# Design review: a minibinder for phosphoribosyl-AMP cyclohydrolase

The target is phosphoribosyl-AMP cyclohydrolase from Nitrobacter hamburgensis.

Target sequence: MSRPTSSSESGIEEGLAFQPRFDASGLVTCVATDARTGDVLMVAHMNEEALRRTVETGDAWYYSRSRKALWRKGESSGQVQRVVEMRTDCDQDAVWIKVEQRGAACHTGRRSCFYRAVTRGEGGEARVAFVDADRLFDPADVYHKKS

Starting binder sequence: GPEDLSEEEARYRMSILVSLYMGAVKRAKNPSEKVRKAIAEEFTKNLTPRMKKLFYEALEEAEAQ

All structures and changes in binding described here come from computation, and none has been measured.

## Helix 1 beside target F18 and V55

The first design, S19V in the binder's helix 1, is strongly disfavored by the calculation relative to the starting sequence. The serine rests against target F18, whereas the valine variant cannot be placed reliably on the target. A branched side chain may fit poorly here, but there are no new contacts to confirm it.

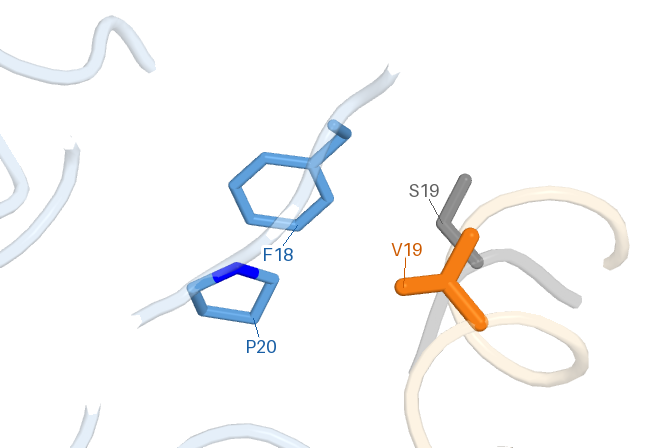
S19V with target F18 and P20, showing the old side chain in gray, the new one in orange and target residues in blue. Dashes in these pictures mark polar contacts in a single prediction; the description keeps to bonds found in a majority of the models.

R13Y+I16M is also disfavored by a wide margin. In the parent sequence, meaning the best design so far, both helix 1 residues lie against target V55, and binder I16 also meets target F18. The variant has no dependable binding arrangement, and this design cannot separate the effects of the two mutations.

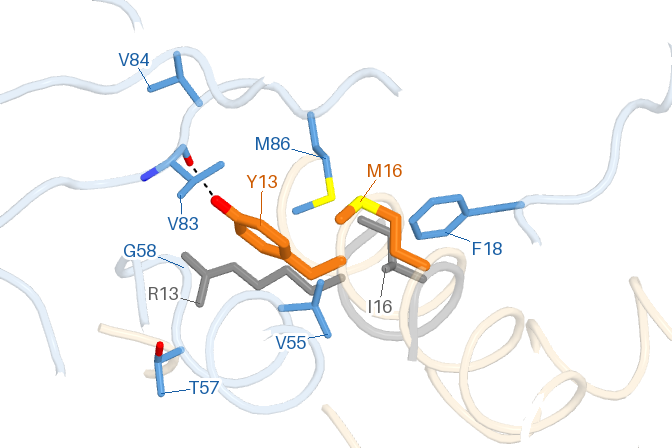
R13Y+I16M among target residues including F18, V55 and M86.

## Helix 2 and its loop beside target R52 and E56

The calculation disfavors N46E, in the loop after helix 2. The asparagine forms a hydrogen bond with target E56, which the glutamate only grazes. Replacing a hydrogen bond donor with a negative charge next to another carboxylate is the likely cost.

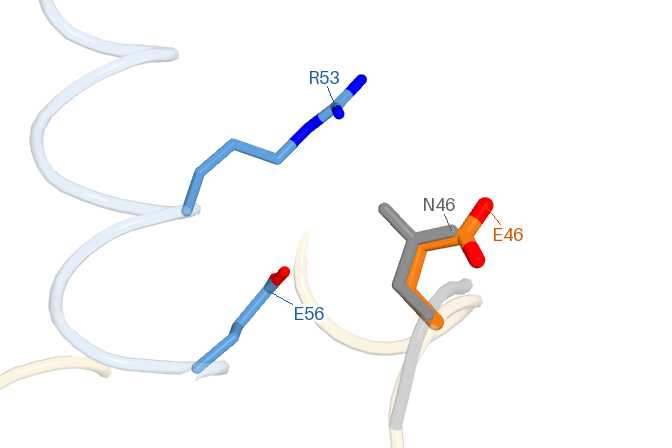
N46E next to target R53 and E56.

E42D+A58I is favored and becomes the parent sequence. On helix 2, the shorter aspartate keeps the glutamate's salt bridge to target R52 and adds a backbone hydrogen bond to the same residue. Binder position 58, on helix 3, has no lasting target contact before or after. Elsewhere, binder L17 gains contact with target V55, while binder F43 leaves target E48 and binder N46 loses its hydrogen bond to target E56. The contacts suggest E42D as the source of the gain, but neither mutation is tested alone.

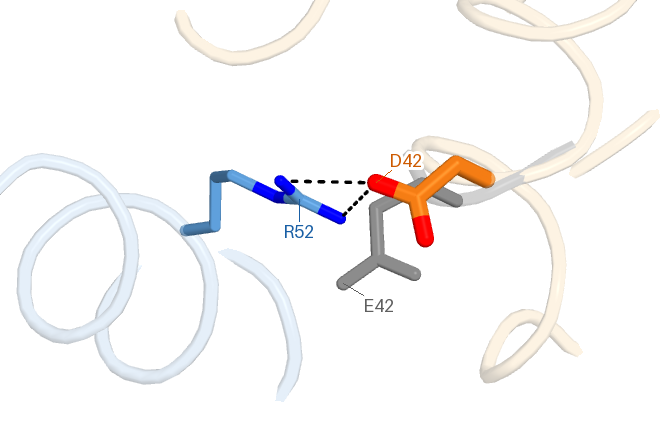
E42D with target R52.

## Along helices 1 and 3

With E8A+K53R, the calculation shows essentially no preference, and neither mutation is kept. Binder position 8 on helix 1 and position 53 on helix 3 make no persistent contact with the target in either form, which fits the neutral result.

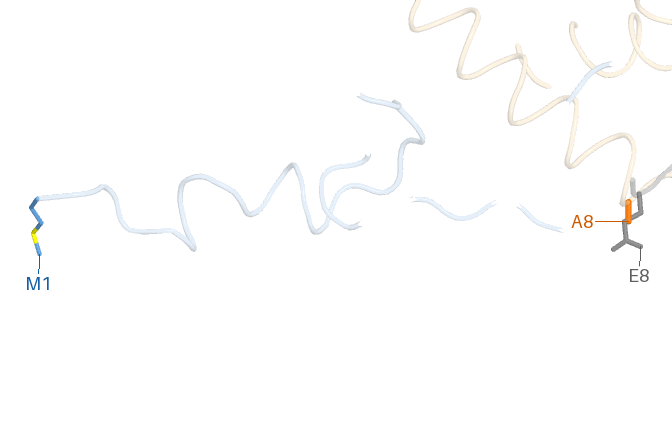
E8A shown with target M1.

L17E+R27W, both in helix 1, comes out strongly disfavored. In the parent sequence, L17 sits against target R52 and V55, while R27 leans on target F22 and forms a salt bridge with target E48. No trustworthy complex emerges for the variant. Glutamate brings a charge to a nonpolar contact and tryptophan cannot form the salt bridge, so either could be responsible.

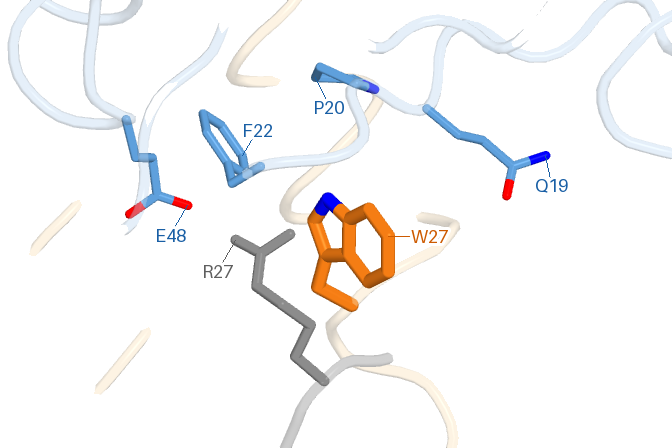
R27W near target Q19, P20, F22 and E48, with the variant superimposed on the earlier design's pose.

## The loop facing target R53 and E56

The calculation favors N46R, and the mutation is carried forward. The parent's asparagine only brushes target R53 and E56. Arginine lies against both and forms salt bridges with target E49 and E56. It also brings its positive charge near target R52 and R53, but pairing with the acids apparently outweighs that repulsion. This reading agrees with the earlier penalty for glutamate at the same position.

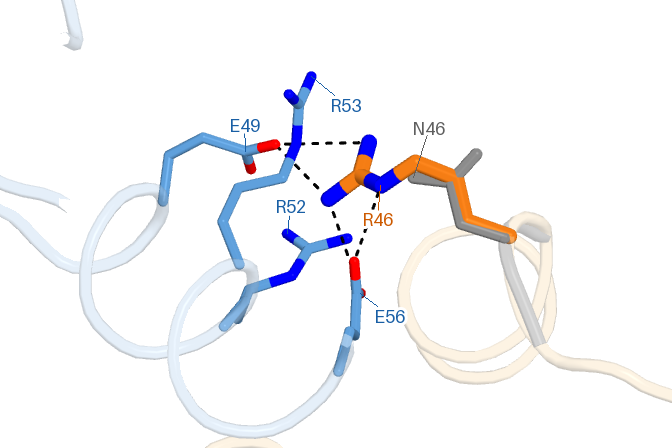
N46R with target E49, R52, R53 and E56.

## The middle of helix 1

L17F+S19D is disfavored against the updated parent sequence. Phenylalanine keeps the leucine's contacts with target R52 and V55 and extends to E56. Aspartate retains the serine's contact with target F18, adds target A17, and makes backbone-mediated hydrogen bonds with target F18 and Q19. Binder L20 also reaches target F18.

Meanwhile, binder R13 moves its hydrogen bond from the backbone of target T57 to that of E56, binder Y12 loses its bond to the backbone of target M86, and binder R46 loses its salt bridge to target E49. The local gains may come at the expense of the wider fit.

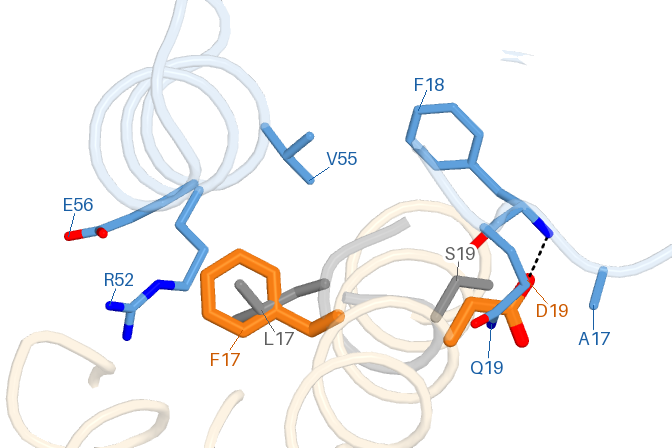
L17F+S19D with target A17, F18, Q19, R52, V55 and E56.

I16Q is likewise disfavored. Isoleucine touches both target F18 and V55, but glutamine keeps only V55. Binder R13 gains a hydrogen bond to the backbone of target E56, and binder L17 gains contact with that residue, without making up the difference. A polar amide seems a poor substitute for isoleucine between these hydrophobic side chains.

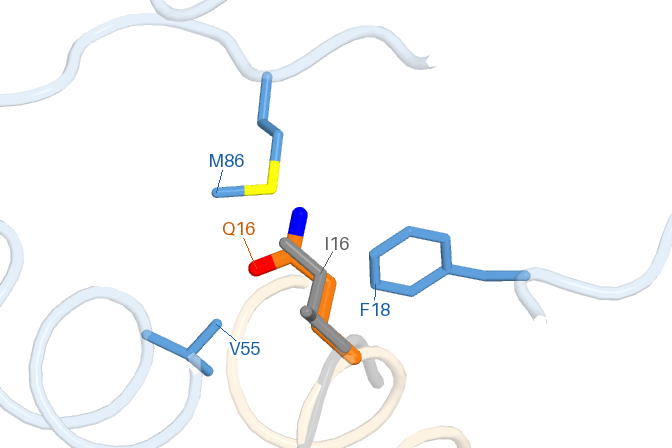
I16Q with target F18, V55 and M86.

## The charged face of the target helix

For R46Y, the calculation is strongly unfavorable. Tyrosine still lies against target R53 and E56, but the arginine's salt bridges to target E49 and E56 are gone. Since a large neutral residue preserves the packing and still fares badly, charge is probably what this loop position supplies.

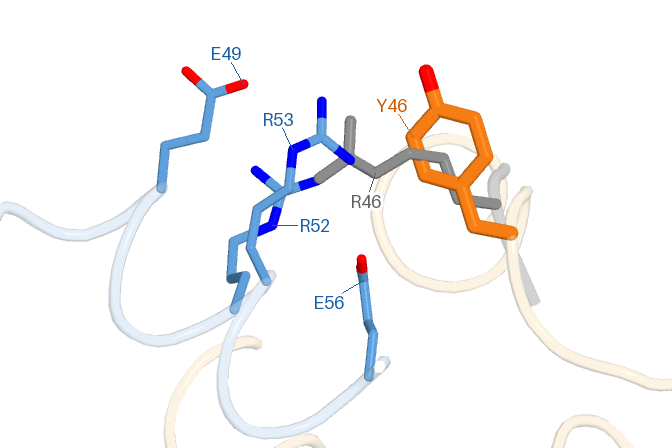
R46Y beside target E49, R52, R53 and E56.

G1S+A24R is favored, and both mutations join the parent sequence. The binder's first residue has no sustained target contact as glycine or serine. On helix 1, A24 hardly reaches target E48, whereas the long arginine forms a salt bridge with it, despite the nearby positive charge of target R52. Target E48 is now paired with both binder R24 and R27. The new bridge is the plausible cause, although A24R is not tested apart from G1S.

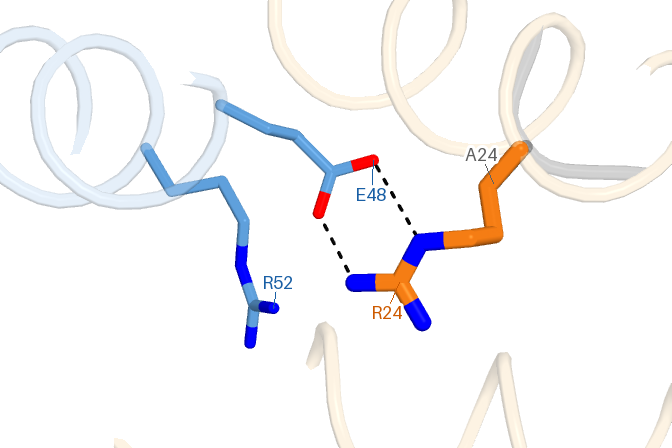
A24R with target E48 and R52.

## Helix 1 near target V55 and the neighboring strand

R13Y, this time alone, is disfavored by the calculation. Tyrosine keeps the arginine's contact with target V55, adds target G58, and hydrogen bonds to the backbone of target V83. These contacts do not explain the result, and the arginine stays.

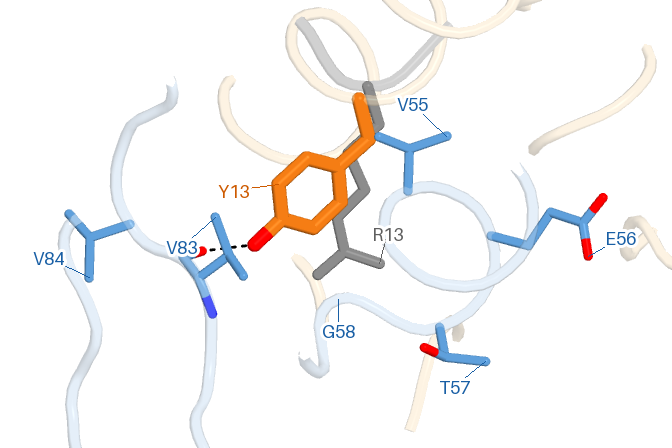
R13Y among target residues including V55, G58 and V83.

The calculation strongly disfavors E9Y+I16Y. Binder position 9 has no stable contact with the target either way. In the current parent sequence, I16 meets target F18, V55 and M86, and tyrosine gives up F18. Contacts also disappear between binder Y12 and target E85 and in the packing of binder R46 against target E56, although binder R13 and L17 gain interactions with E56. The ring may be too large for the space that isoleucine fills, but a contribution from E9Y cannot be excluded.

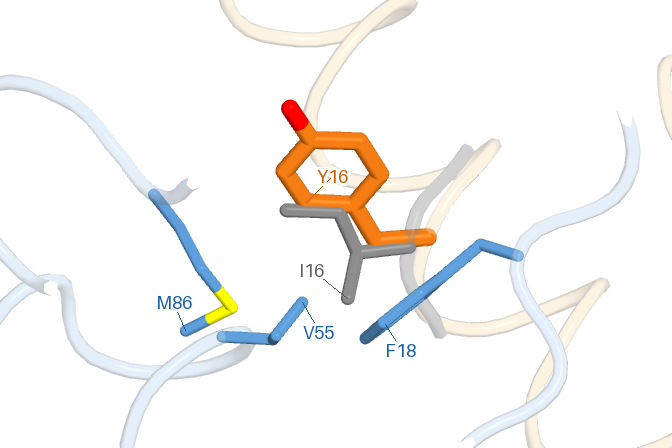
I16Y with target F18, V55 and M86.

## Around target R52 and its acidic neighbors

D42L is disfavored. Leucine rests against target R52 but has neither the aspartate's salt bridge nor its backbone hydrogen bond. Binder F43 regains contact with target E48, while binder R46 loses its salt bridges to target E49 and E56. The aspartate thus appears to do two jobs: it holds target R52 and helps position the nearby binder loop.

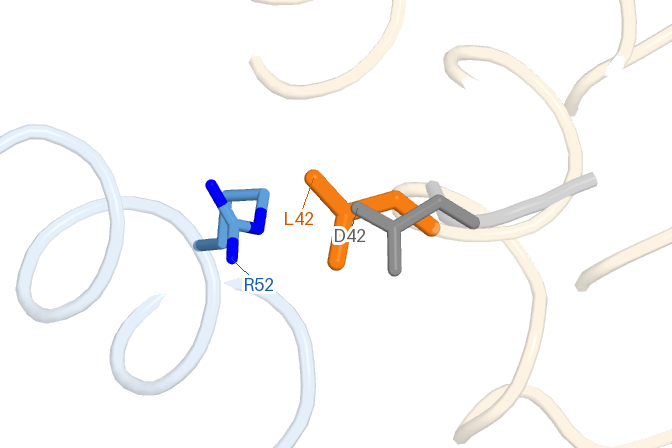
D42L beside target R52.

L20I+D42E is also disfavored relative to the parent sequence. Isoleucine keeps the leucine's contacts with target L51 and R52 but trades target P20 for E48. Glutamate still bridges to target R52, yet it lacks the backbone hydrogen bond and comes near the negative charges of target E48 and E49. Binder R24 gains packing against target E48, while binder Y12, I16 and L17 lose theirs against target E85, M86 and V55, respectively. Either the altered branching or the longer acid could be shifting the interface.

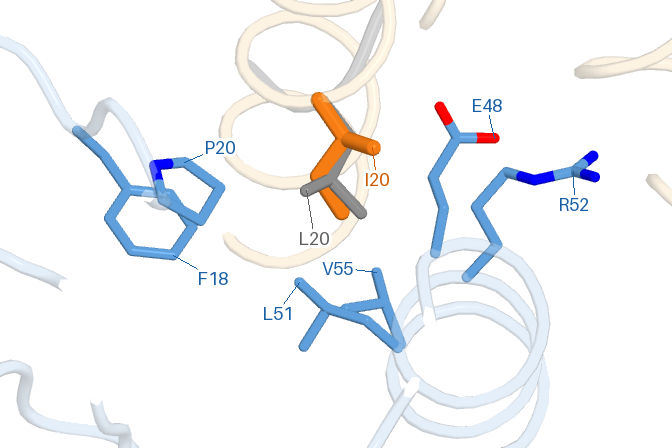
L20I among target residues including P20, E48, L51 and R52.

R24K+R46L is heavily disfavored. Lysine preserves the salt bridge to target E48 and lies against it. Leucine keeps only the contact with target R53, losing the bridges to target E49 and E56. Binder Y12 also parts from target E85 and M86, and binder I16 from M86. Given the R46Y result, the missing loop charge is the likelier cause, though this design does not establish that R24K is harmless.

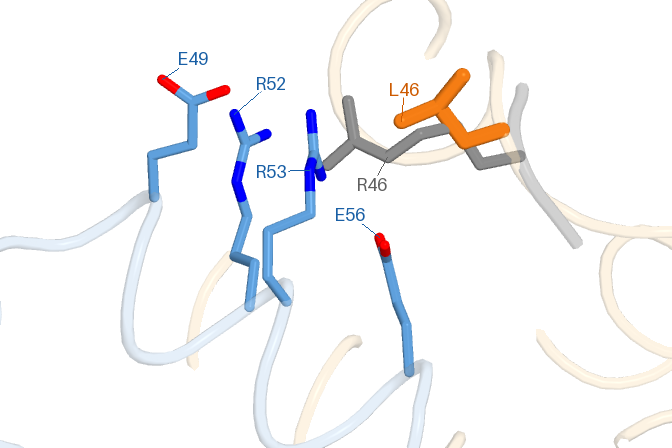
R46L with target E49, R52, R53 and E56.

The calculation disfavors R46N+R50K. The restored asparagine makes only glancing contact with target R53 and E56 in place of the arginine's salt bridges. Binder position 50, on helix 3, has no regular target contact with either side chain. The result mirrors the earlier gain from N46R alone and again points to the loop arginine.

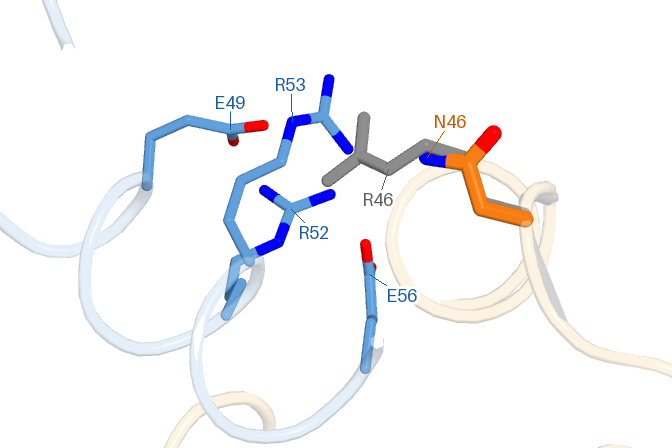
R46N near target E49, R52, R53 and E56.

## The hydrophobic surface around target F18

L20F is strongly disfavored by the calculation. Phenylalanine retains the leucine's contacts with target P20, L51 and R52 and adds target F18, but binder R27 loses contact with target F22. That exchange alone hardly accounts for so large a penalty. One possibility is that the rigid ring crowds a site better matched to leucine.

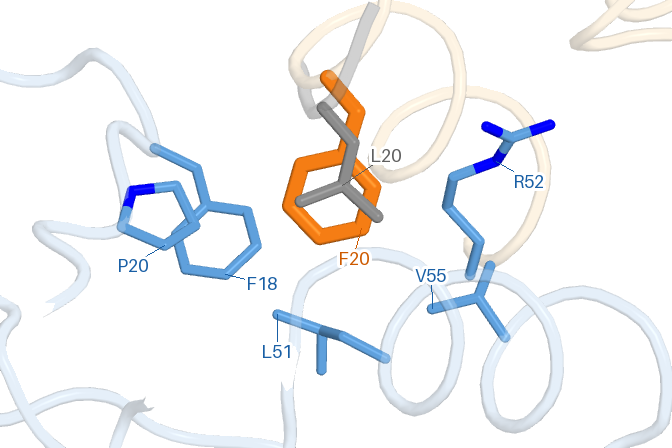
L20F with target F18, P20, L51, R52 and V55.

I16W+K26T is disfavored by a large margin. Tryptophan reaches target F18, V55 and M86, just as isoleucine does, while threonine loses the lysine's hydrogen bond to target Q19. Binder Y12 loses its interactions with target E85 and M86, and binder L17 leaves target V55. The bulky indole may push neighboring residues off the target, but its effect cannot be separated from that of K26T.

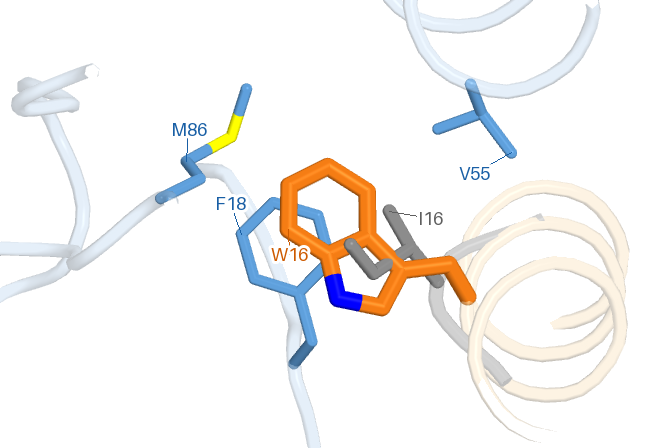
I16W beside target F18, V55 and M86.

## The whole interface

The best design overall is G1S+A24R+E42D+N46R+A58I. The calculation strongly favors it over the starting binder, and its interface is predicted with confidence.

Final binder sequence: SPEDLSEEEARYRMSILVSLYMGRVKRAKNPSEKVRKAIAEDFTKRLTPRMKKLFYEILEEAEAQ

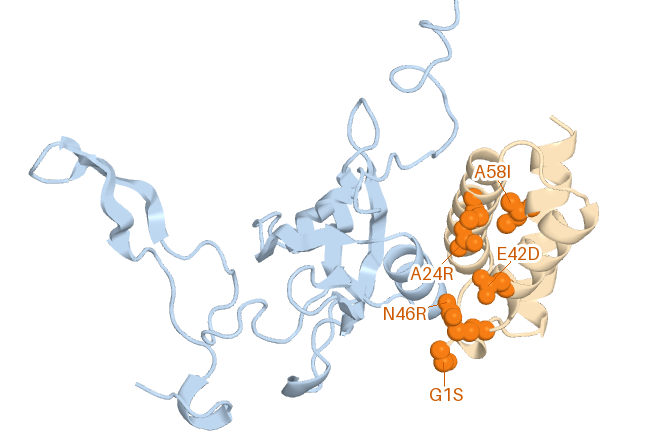
The final complex, with the target in pale blue, the binder in pale orange and side chains that differ from the start as orange spheres.

On helix 1, the predictions favor medium-sized aliphatic side chains: binder I16 against target F18, V55 and M86, binder L17 against target R52 and V55, and binder L20 against target P20, L51 and R52. They also prefer serine to valine at binder position 19 and arginine to tyrosine at 13. Supporting contacts run from binder Y12 to target E85 and M86, from binder K26 to target Q19, and from binder F43 to target R52, although no design isolates their value.

Along the target's charged helix, the predictions favor complementary charges. The clearest case is arginine at binder position 46, reaching target E49 and E56. A short acid, binder D42, suits target R52, and binder R24 and R27 pair with target E48, though the evidence for those two comes from combined mutations.

The predictions argue against aromatic rings at binder positions 16 and 20, a polar amide at 16, leucine in place of the acid at 42, and neutral or acidic residues at 46. Several disfavored designs add contacts at the mutated site while losing others farther away, so the modelled preference is for side chains that fit their own site and leave the surrounding packing and salt bridges intact.